User: What chemical problem does this site on a bacterial DUF559 domain-containing protein pose for an antibody Fv?

Target: MRRLIPYRRDLKERAQELRKNMTLAELTLWDKIRRKATGAEFHRQVPLLDYIVDFYCHEIGLAIELDGSIHENQIIEDGLRQGRLEEKGVHFLRFTNEEVFKDIDAVIIAIEDRIEECL

Starting heavy chain (HC) and light chain (LC): VH: QVQLVQSGAEVKKPGASVKVSCKASGYSDSLYVTNWMRQAPGQGLEWMGWILNDDDETTYADKFQGRVTFTLDTSISTAYMELSRLRSDDTAVYYCARNDFGFTGIDQLKQIWGQGTLVTVSS VL: DVVMTQSPLSLPVTLGQPASISCRSSQSLSRNGAYIDLHWYLQKPGQSPQLLIYLVSYRASGVPDRFSGSGSGTDFTLKISRVEAEDVGVYYCMQRLGFLSTFGQGTKLEIK

Co-folded model of the target and the binder:
């Protein structure tokens, strides 16, 4: 049984807005993983603690995130964010927008492989 | 190669409702969004809202909130727009336009348009 | 909400002459390292709009090279180097944010 991760309740409305304003790369990936296409049930823009992750499967604690260009300060903040979520049992898999646009099949294989590792 | 075919022209009286259909050729399990627009005679395009084939999530433009309803019947690949309490200034050509996110490259960016449905509201 | 403003709204042009259409967004469309989801459509008389230019500057399949697009931030431009009779219609810039399609008011191009 997977432990539930609490989240700041004010993030619920922000997550709803993000779901309506997804980038093209996020939409491209969502097309391939929605409706349990990988065998795992992912949700979009999921609040966890004080953060919102791009895609998350509650049953195995797997987060998938798409990265863009990052400032040095954003890299530091991302590391702290990821570390805090990893302490709660969240596993991360990250892809660039370019990987999604140019090599979506490899992205899906990597997701499926990680799902097998988490089972 | 998806084509959208809309229902035929309609003439309505003020206060009535109209339901326009938008049927896509072929079957698709891909994520897609349908935007609805209208174009009054001699005027530009006016956005009415969108519906997503992922849990039928919708957004309506503020101007139409409370008067418009979008629905999907994915079993026959058809989107519907229903506009109620019609007024003479609702006379327009109504368009559906679809983006399919299962395609790659330029085809993801192509917005496929229906041929338009003229709705005339007159007493 | 992003508002797209076109100018001019009416553009009479002599056959064979250049034409230029401006589109301004109420907010910057530029993103760090990301593409700009801004497109141009042409609606010919009696037809639905058809994609002309995508991602600011790329021509859609079958679009002649006399059409070009440019811009960044809030300011975008469509240019036609030599207007031909088949170019008559209404030109729209469109910005897409997620699922939302936001169109400019349109520019009606006519031959003098």
């Amino acid at each position: 049984m997977r432990r539930l991760i609490p989240y700041r309740r004010d993030l619920k409305e922000r997550a709803q807005e993000l779901r309506k304003n997804m980038t093209l790369a996020e939409l491209t990936l969502w097309d391939k993983i929605r409706r349990k296409a990988t065998g795992a049930e992912f949700h979009r823009q999921v609040p966890l603690l004080d953060y919102i992750v791009d895609f998350y499967c509650h049953e195995i604690g797997l987060a998938i995130e798409l990265d863009g260009s990052i400032h040095e300060n954003q890299i530091i903040e991302d590391g702290l964010r990821q570390g805090r979520l990893e302490e709660k049992g969240v596993h991360f898999l990250r892809f660039t927008n370019e990987e999604v646009f140019k090599d979506i099949d490899a992205v899906i294989i990597a997701i499926e492989d990680r799902i097998e590792e988490c089972l | 190669q998806v084509q959208l075919v809309q229902s035929g022209a309609e003439v309505k009286k003020p206060g009535a409702s109209v339901k326009v259909s938008c049927k896509a050729s072929g079957y698709s399990d891909s994520l897609y969004v349908t935007n609805w627009m209208r174009q009054a005679p001699g005027q530009g395009l006016e956005w009415m809202g969108w519906i997503l084939n992922d849990d039928d999530e919708t957004t309506y433009a503020d101007k139409f909130q409370g008067r418009v309803t979008f629905t999907l019947d994915t079993s026959i690949s058809t989107a519907y727009m229903e506009l109620s309490r019609l007024r003479s200034d609702d006379t327009a050509v109504y368009y559906c336009a679809r983006n399919d996110f299962g395609f790659t490259g330029i085809d993801q960016l192509k917005q496929i348009w229906g041929q338009g449905t003229l709705v005339t509201v007159s007493s | 909400d992003v508002v797209m403003t076109q100018s001019p709204l009416s553009l009479p042009v002599t056959l064979g002459q250049p034409a230029s259409i401006s589109c301004r967004s109420s907010q910057s469309l530029s993103r760090n390292g990301a593409y700009i989801d801004l497109h141009w459509y042409l609606q010919k008389p009696g037809q639905s709009p058809q994609l002309l230019i995508y991602l600011v500057s790329y021509r859609a399949s079958g679009v002649p090279d006399r059409f070009s697009g440019s811009g960044s931030g809030t300011d975008f431009t469509l240019k036609i180097s030599r207007v031909e009779a088949e170019d008559v219609g209404v030109y729209y810039c469109m910005q897409r944010l997620g699922f939302l399609s936001t169109f400019g008011q349109g520019t009606k191009l006519e031959i003098k």

Expert: The site is largely helical and mixes exposed leucines and aromatic rings with charged side chains, many of them basic. A binder has to cover the greasy parts while leaving the charges either paired or in water. All structures and outcomes here are computed, not measured. Numbering is sequential along each chain and follows no antibody scheme.

User: What happens with serine in place of HC Gly102, in CDR-H3?

Expert: It is a predicted loss, so the start remains the running best. The glycine backbone hydrogen-bonds to target Lys32. The loop may need glycine's flexibility, but the variant cannot be placed reliably enough to tell.

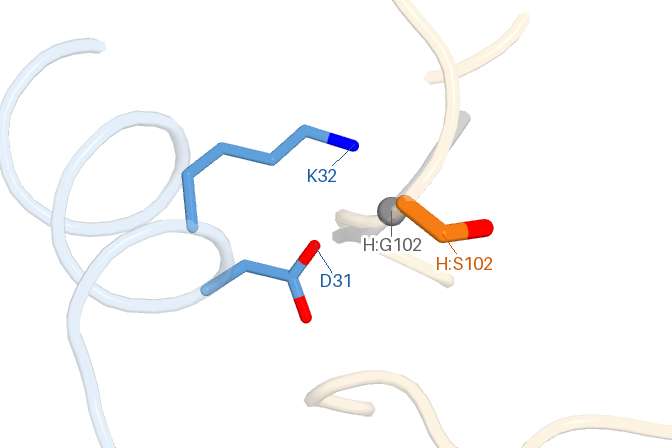
Serine in place of HC Gly102 near target Asp31 and Lys32, with the old residue gray, the new orange and the target blue. In every panel, a dashed line is a polar contact in that particular model; only those that persist from model to model count as bonds in the text.

User: And tyrosine in place of LC Phe99, in CDR-L3?

Expert: This variant outperforms the start in silico and becomes the running best. Phenylalanine rests against target Lys20 and Leu27, whereas tyrosine lies against target Asn21 and makes a backbone hydrogen bond to it. HC Leu52 also reaches target Leu27 and HC Ile106 engages target Phe101, though HC Glu57 loses its salt bridge to target Arg44. A more polar ring may suit this polar stretch.

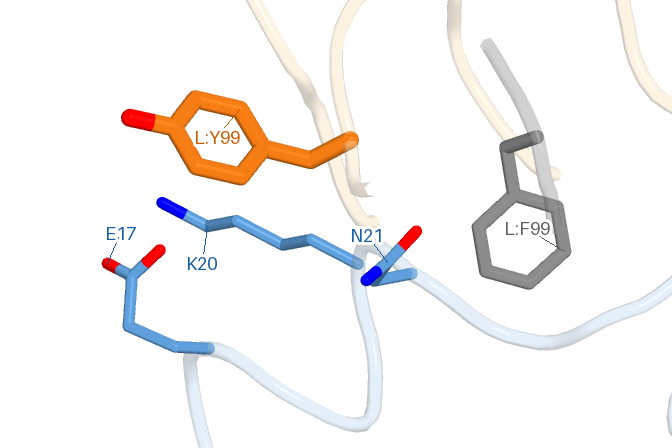
Tyrosine in place of LC Phe99 near target Glu17, Lys20 and Asn21, with the old binder laid onto the new pose.

User: What about aspartate in place of HC Asn53, proline in place of HC Phe103 and valine in place of LC Tyr58, together?

Expert: The predicted loss is large, and none is kept. Beforehand, HC Phe103 in CDR-H3 covers target Thr28 and makes a backbone hydrogen bond to target Lys32. HC Asn53 in CDR-H2 and LC Tyr58 in CDR-L2 only graze target Arg34 and Lys102, respectively. Proline could distort its loop, but the variant has no dependable pose and no single swap can be blamed.

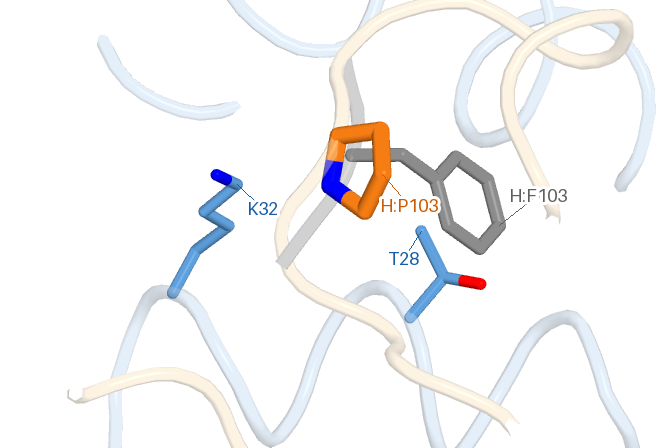
Proline in place of HC Phe103, near target Thr28 and Lys32.

User: How does glutamate in place of LC Asp37, in CDR-L1, fare?

Expert: By the model it is more likely to bind, and it joins LC Tyr99 in the running best. Aspartate hardly reaches target Leu24, while glutamate packs against it. The charge is the same, so the extra methylene probably matters, even though LC Leu55 loses contact with target Phe101.

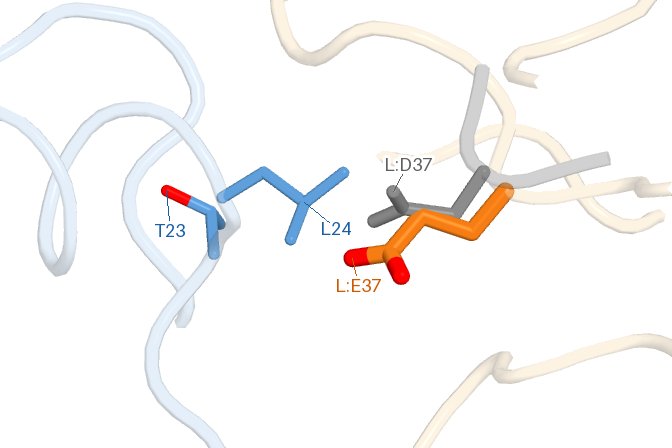
Glutamate in place of LC Asp37, near target Thr23 and Leu24.

User: And serine in place of LC Ala34, in the same loop?

Expert: The prediction is about level, so alanine stays. Alanine skims target Thr23, Gly68 and Asn97, and serine skims only the latter two. Its hydroxyl apparently finds no partner.

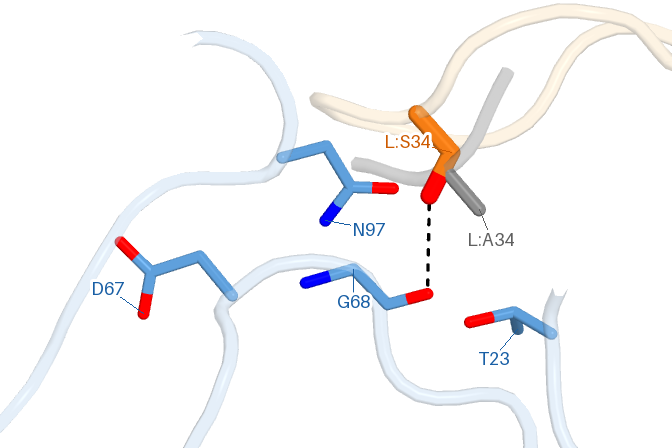
Serine in place of LC Ala34, near target Thr23, Asp67, Gly68 and Asn97.

User: What does tryptophan in place of LC Leu55, in CDR-L2, do?

Expert: It underperforms in silico and is dropped. Leucine sits against target Leu24, while the bulkier indole meets target Phe101 instead. Among backbone hydrogen bonds, LC Gly33 gains one to target Asn97 and HC Ser30 loses one to target Arg34. Covering target Leu24 may be worth more than the new aromatic contact.

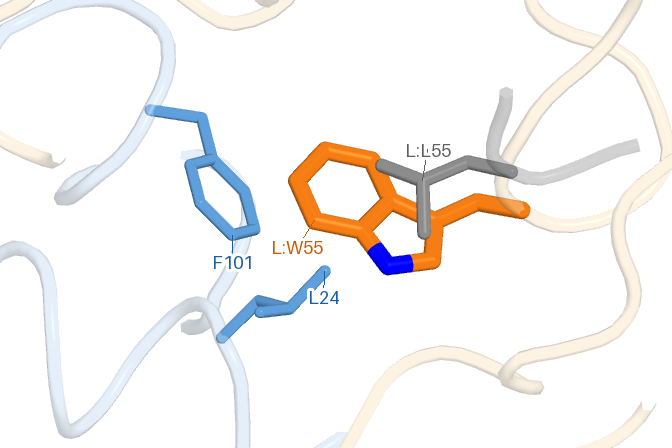
Tryptophan in place of LC Leu55, near target Leu24 and Phe101.

User: What about tyrosine in place of HC Leu31, in CDR-H1?

Expert: The model makes this variant far less likely to bind, so leucine stays. Leucine nestles among target Leu27, Trp30, Asp31 and Arg34. Tyrosine keeps those contacts and adds a hydrogen bond to target Arg44. However, HC Asp54 loses its salt bridge to that arginine and its packing against target Trp30, and HC Leu52 leaves target Leu27. The ring seems to crowd its neighbors, at a cost that new contacts elsewhere do not repay.

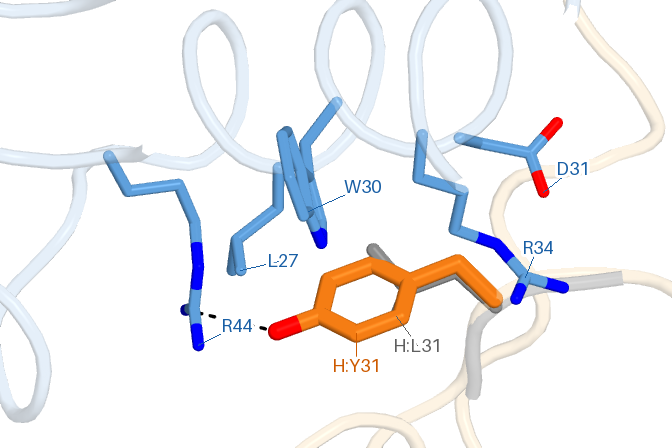
Tyrosine in place of HC Leu31, near target Leu27, Trp30, Asp31, Arg34 and Arg44.

User: And leucine in place of HC Phe101, with serine in place of LC Asn32 and asparagine in place of LC Gly33?

Expert: Together they give a predicted loss and are set aside. In CDR-H3, phenylalanine spans target Leu24 and Leu27, but leucine reaches only the latter. In CDR-L1, serine gives up a backbone hydrogen bond to target Gly68, while the new asparagine engages target Asp67 and Asn97. Thinner hydrophobic cover is a plausible cause, though the swaps are not separated.

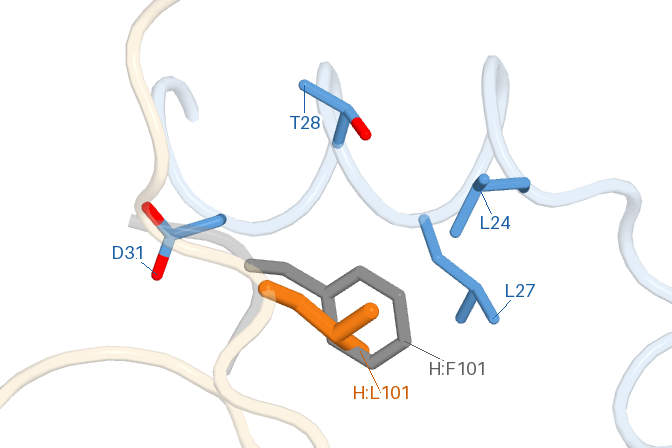
Leucine in place of HC Phe101, near target Leu24, Leu27, Thr28 and Asp31.

User: What about glutamate in place of LC Ala34, asparagine in place of LC Gly98 and lysine in place of LC Tyr99?

Expert: This is a predicted gain, and all three enter the running best. Glutamate goes beyond alanine's glancing contacts, packing against target Thr23 and hydrogen-bonding to target Asn97. Lysine keeps tyrosine's contacts, which by now include target Lys20 as well as Asn21, and adds a salt bridge to target Glu17. Asparagine, like glycine, only brushes target Asn21. Longer reach to polar partners may explain the gain, but the credit belongs to the set.

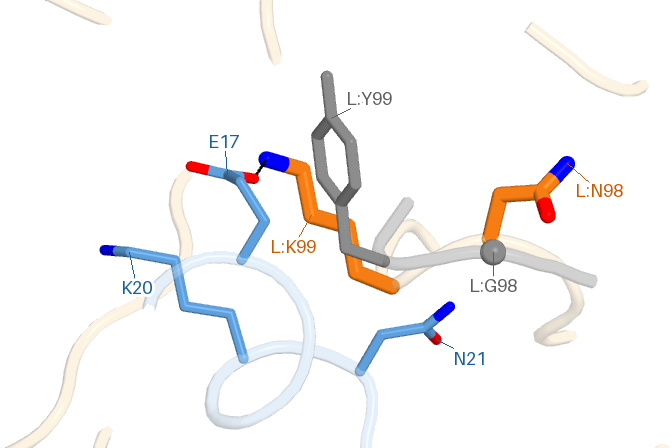
Lysine in place of LC Tyr99 and asparagine in place of LC Gly98, near target Glu17, Lys20 and Asn21.

User: How does glutamate in place of HC Phe103 fare?

Expert: It underperforms the running best in silico. The ring's packing against target Thr28 and the backbone hydrogen bond to target Lys32 give way to a faint touch on that lysine. No salt bridge forms, so the swap appears to surrender packing for little return.

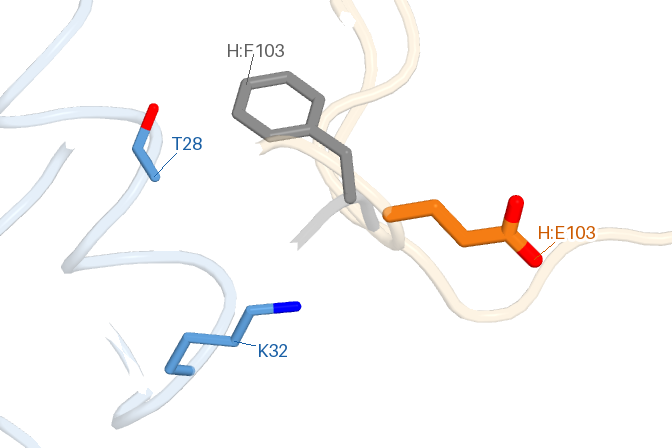
Glutamate in place of HC Phe103, near target Thr28 and Lys32.

User: And methionine in place of HC Leu31?

Expert: Binding is less likely by the model, and leucine is retained. Methionine touches the same target residues, so its own contacts do not explain the result. Elsewhere, HC Ser30, HC Leu52 and LC Glu37 lose their respective holds on target Arg34, Leu27 and Leu24, hinting that leucine's shape seats the surrounding interface better.

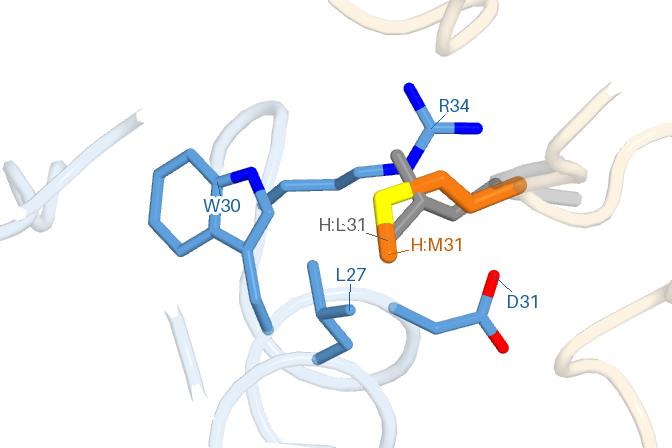
Methionine in place of HC Leu31, near target Leu27, Trp30, Asp31 and Arg34.

User: What does threonine in place of HC Ser28, in CDR-H1, do?

Expert: The prediction is essentially unchanged, and serine stays. Neither residue makes lasting contact with the target, which probably explains the indifference.

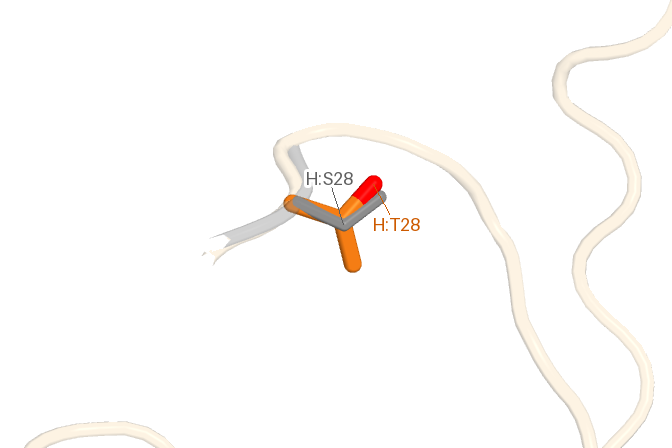
Threonine in place of HC Ser28, with no target residue close enough to draw.

User: What about glycine in place of LC Arg96, in CDR-L3?

Expert: A large predicted loss follows, so arginine remains. It hydrogen-bonds to the backbone of target Met22, whereas glycine makes no stable contact. HC Phe101 and HC Phe103 also shed contacts, suggesting that the arginine helps position CDR-H3 as well.

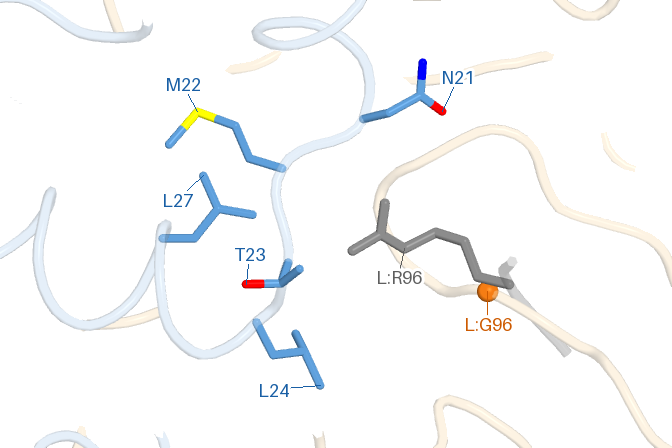
Glycine in place of LC Arg96, near target Asn21, Met22, Thr23, Leu24 and Leu27.

User: And arginine in place of HC Phe101?

Expert: This variant underperforms in silico and is not kept. Phenylalanine lies across target Leu24, Leu27 and Asp31, while arginine finds no steady partner. HC Phe103 moves onto the two leucines but loses its backbone hydrogen bond to target Lys32. As with the earlier leucine swap, this patch seems to prefer a broad nonpolar ring.

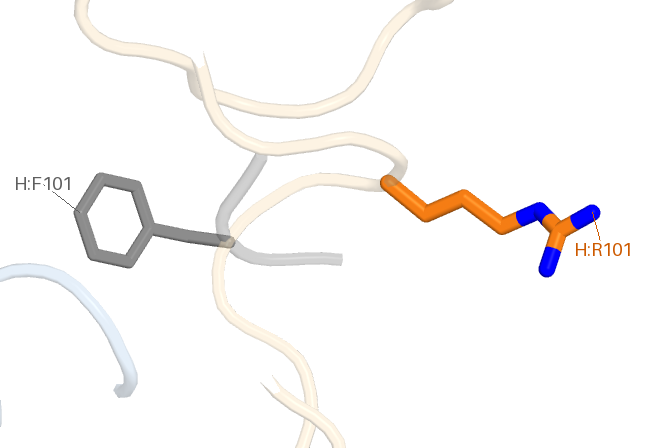
Arginine in place of HC Phe101, with the old binder laid onto the new pose and no target residue close enough to draw.

User: How does tryptophan in place of HC Asn53 fare?

Expert: It is far less likely to bind, by the model, and is discarded. Asparagine lightly touches target Arg34 and Arg35, and tryptophan holds neither. Its neighbors HC Leu52 and HC Asp54 lose their packing against target Leu27 and Trp30. Although new salt bridges form nearby, the bulk plausibly unseats CDR-H2.

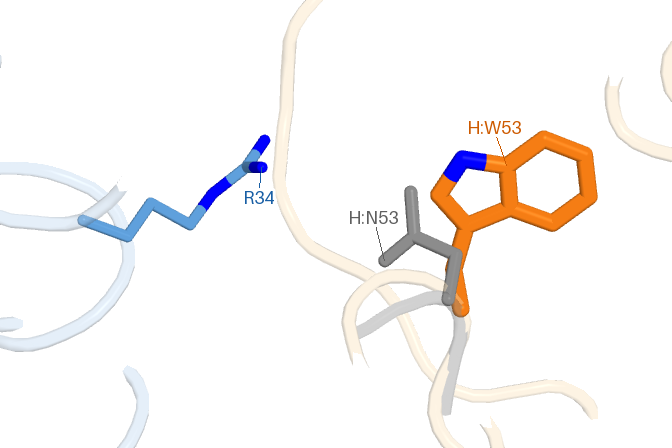
Tryptophan in place of HC Asn53, near target Arg34.

User: What about histidine in place of HC Ser30, tyrosine in place of HC Leu31 and tyrosine in place of LC Glu34?

Expert: The combination brings a large predicted loss, and the running best stands. The old residues supply a backbone hydrogen bond to target Arg34, packing around target Trp30 and a hydrogen bond to target Asn97. The new pose is too uncertain to read. Tyrosine at HC position 31 already fares very poorly alone and may suffice to explain this.

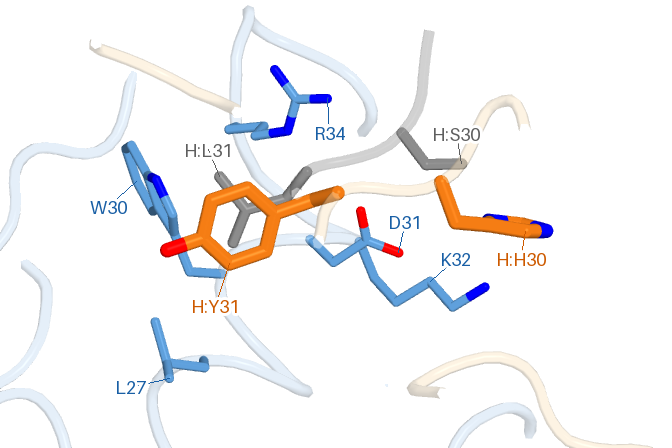
Tyrosine in place of HC Leu31 and histidine in place of HC Ser30, near target Leu27, Trp30, Asp31, Lys32 and Arg34.

User: Which design is best overall?

Expert: It is the variant carrying LC Glu34, Glu37, Asn98 and Lys99, with HC unchanged. It far outperforms the start in silico, and its interface is predicted with moderate confidence.

Its sequence: VH: QVQLVQSGAEVKKPGASVKVSCKASGYSDSLYVTNWMRQAPGQGLEWMGWILNDDDETTYADKFQGRVTFTLDTSISTAYMELSRLRSDDTAVYYCARNDFGFTGIDQLKQIWGQGTLVTVSS VL: DVVMTQSPLSLPVTLGQPASISCRSSQSLSRNGEYIELHWYLQKPGQSPQLLIYLVSYRASGVPDRFSGSGSGTDFTLKISRVEAEDVGVYYCMQRLNKLSTFGQGTKLEIK

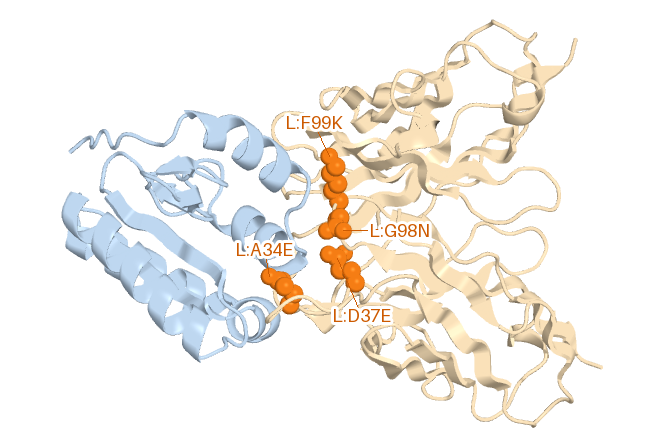
The whole final complex, with the target pale blue, the binder pale orange and side chains that differ from the start as orange spheres.

User: So what does this target want from a binder?

Expert: The predictions favor well-fitted nonpolar side chains along the target helix from Leu24 to Lys32: leucine at HC 31 and LC 55, and phenylalanine at HC 101 and 103, with glycine between them. LC Glu37 adds reach to target Leu24, while HC Ile106 and LC Tyr35 cover target Phe101.

Around that core, they favor polar side chains that reach a partner. HC Asp54 pairs with target Arg34 and Arg44, and LC Arg96 with the backbone of target Met22. LC Glu34 meets target Asn97 and LC Lys99 meets target Glu17, though these two are supported only as part of a set.

They disfavor extra bulk at HC 31, HC 53 and LC 55, methionine at HC 31, charge in place of either CDR-H3 phenylalanine, and removal of the LC Arg96 side chain. A new contact is a poor guide when it displaces those around it.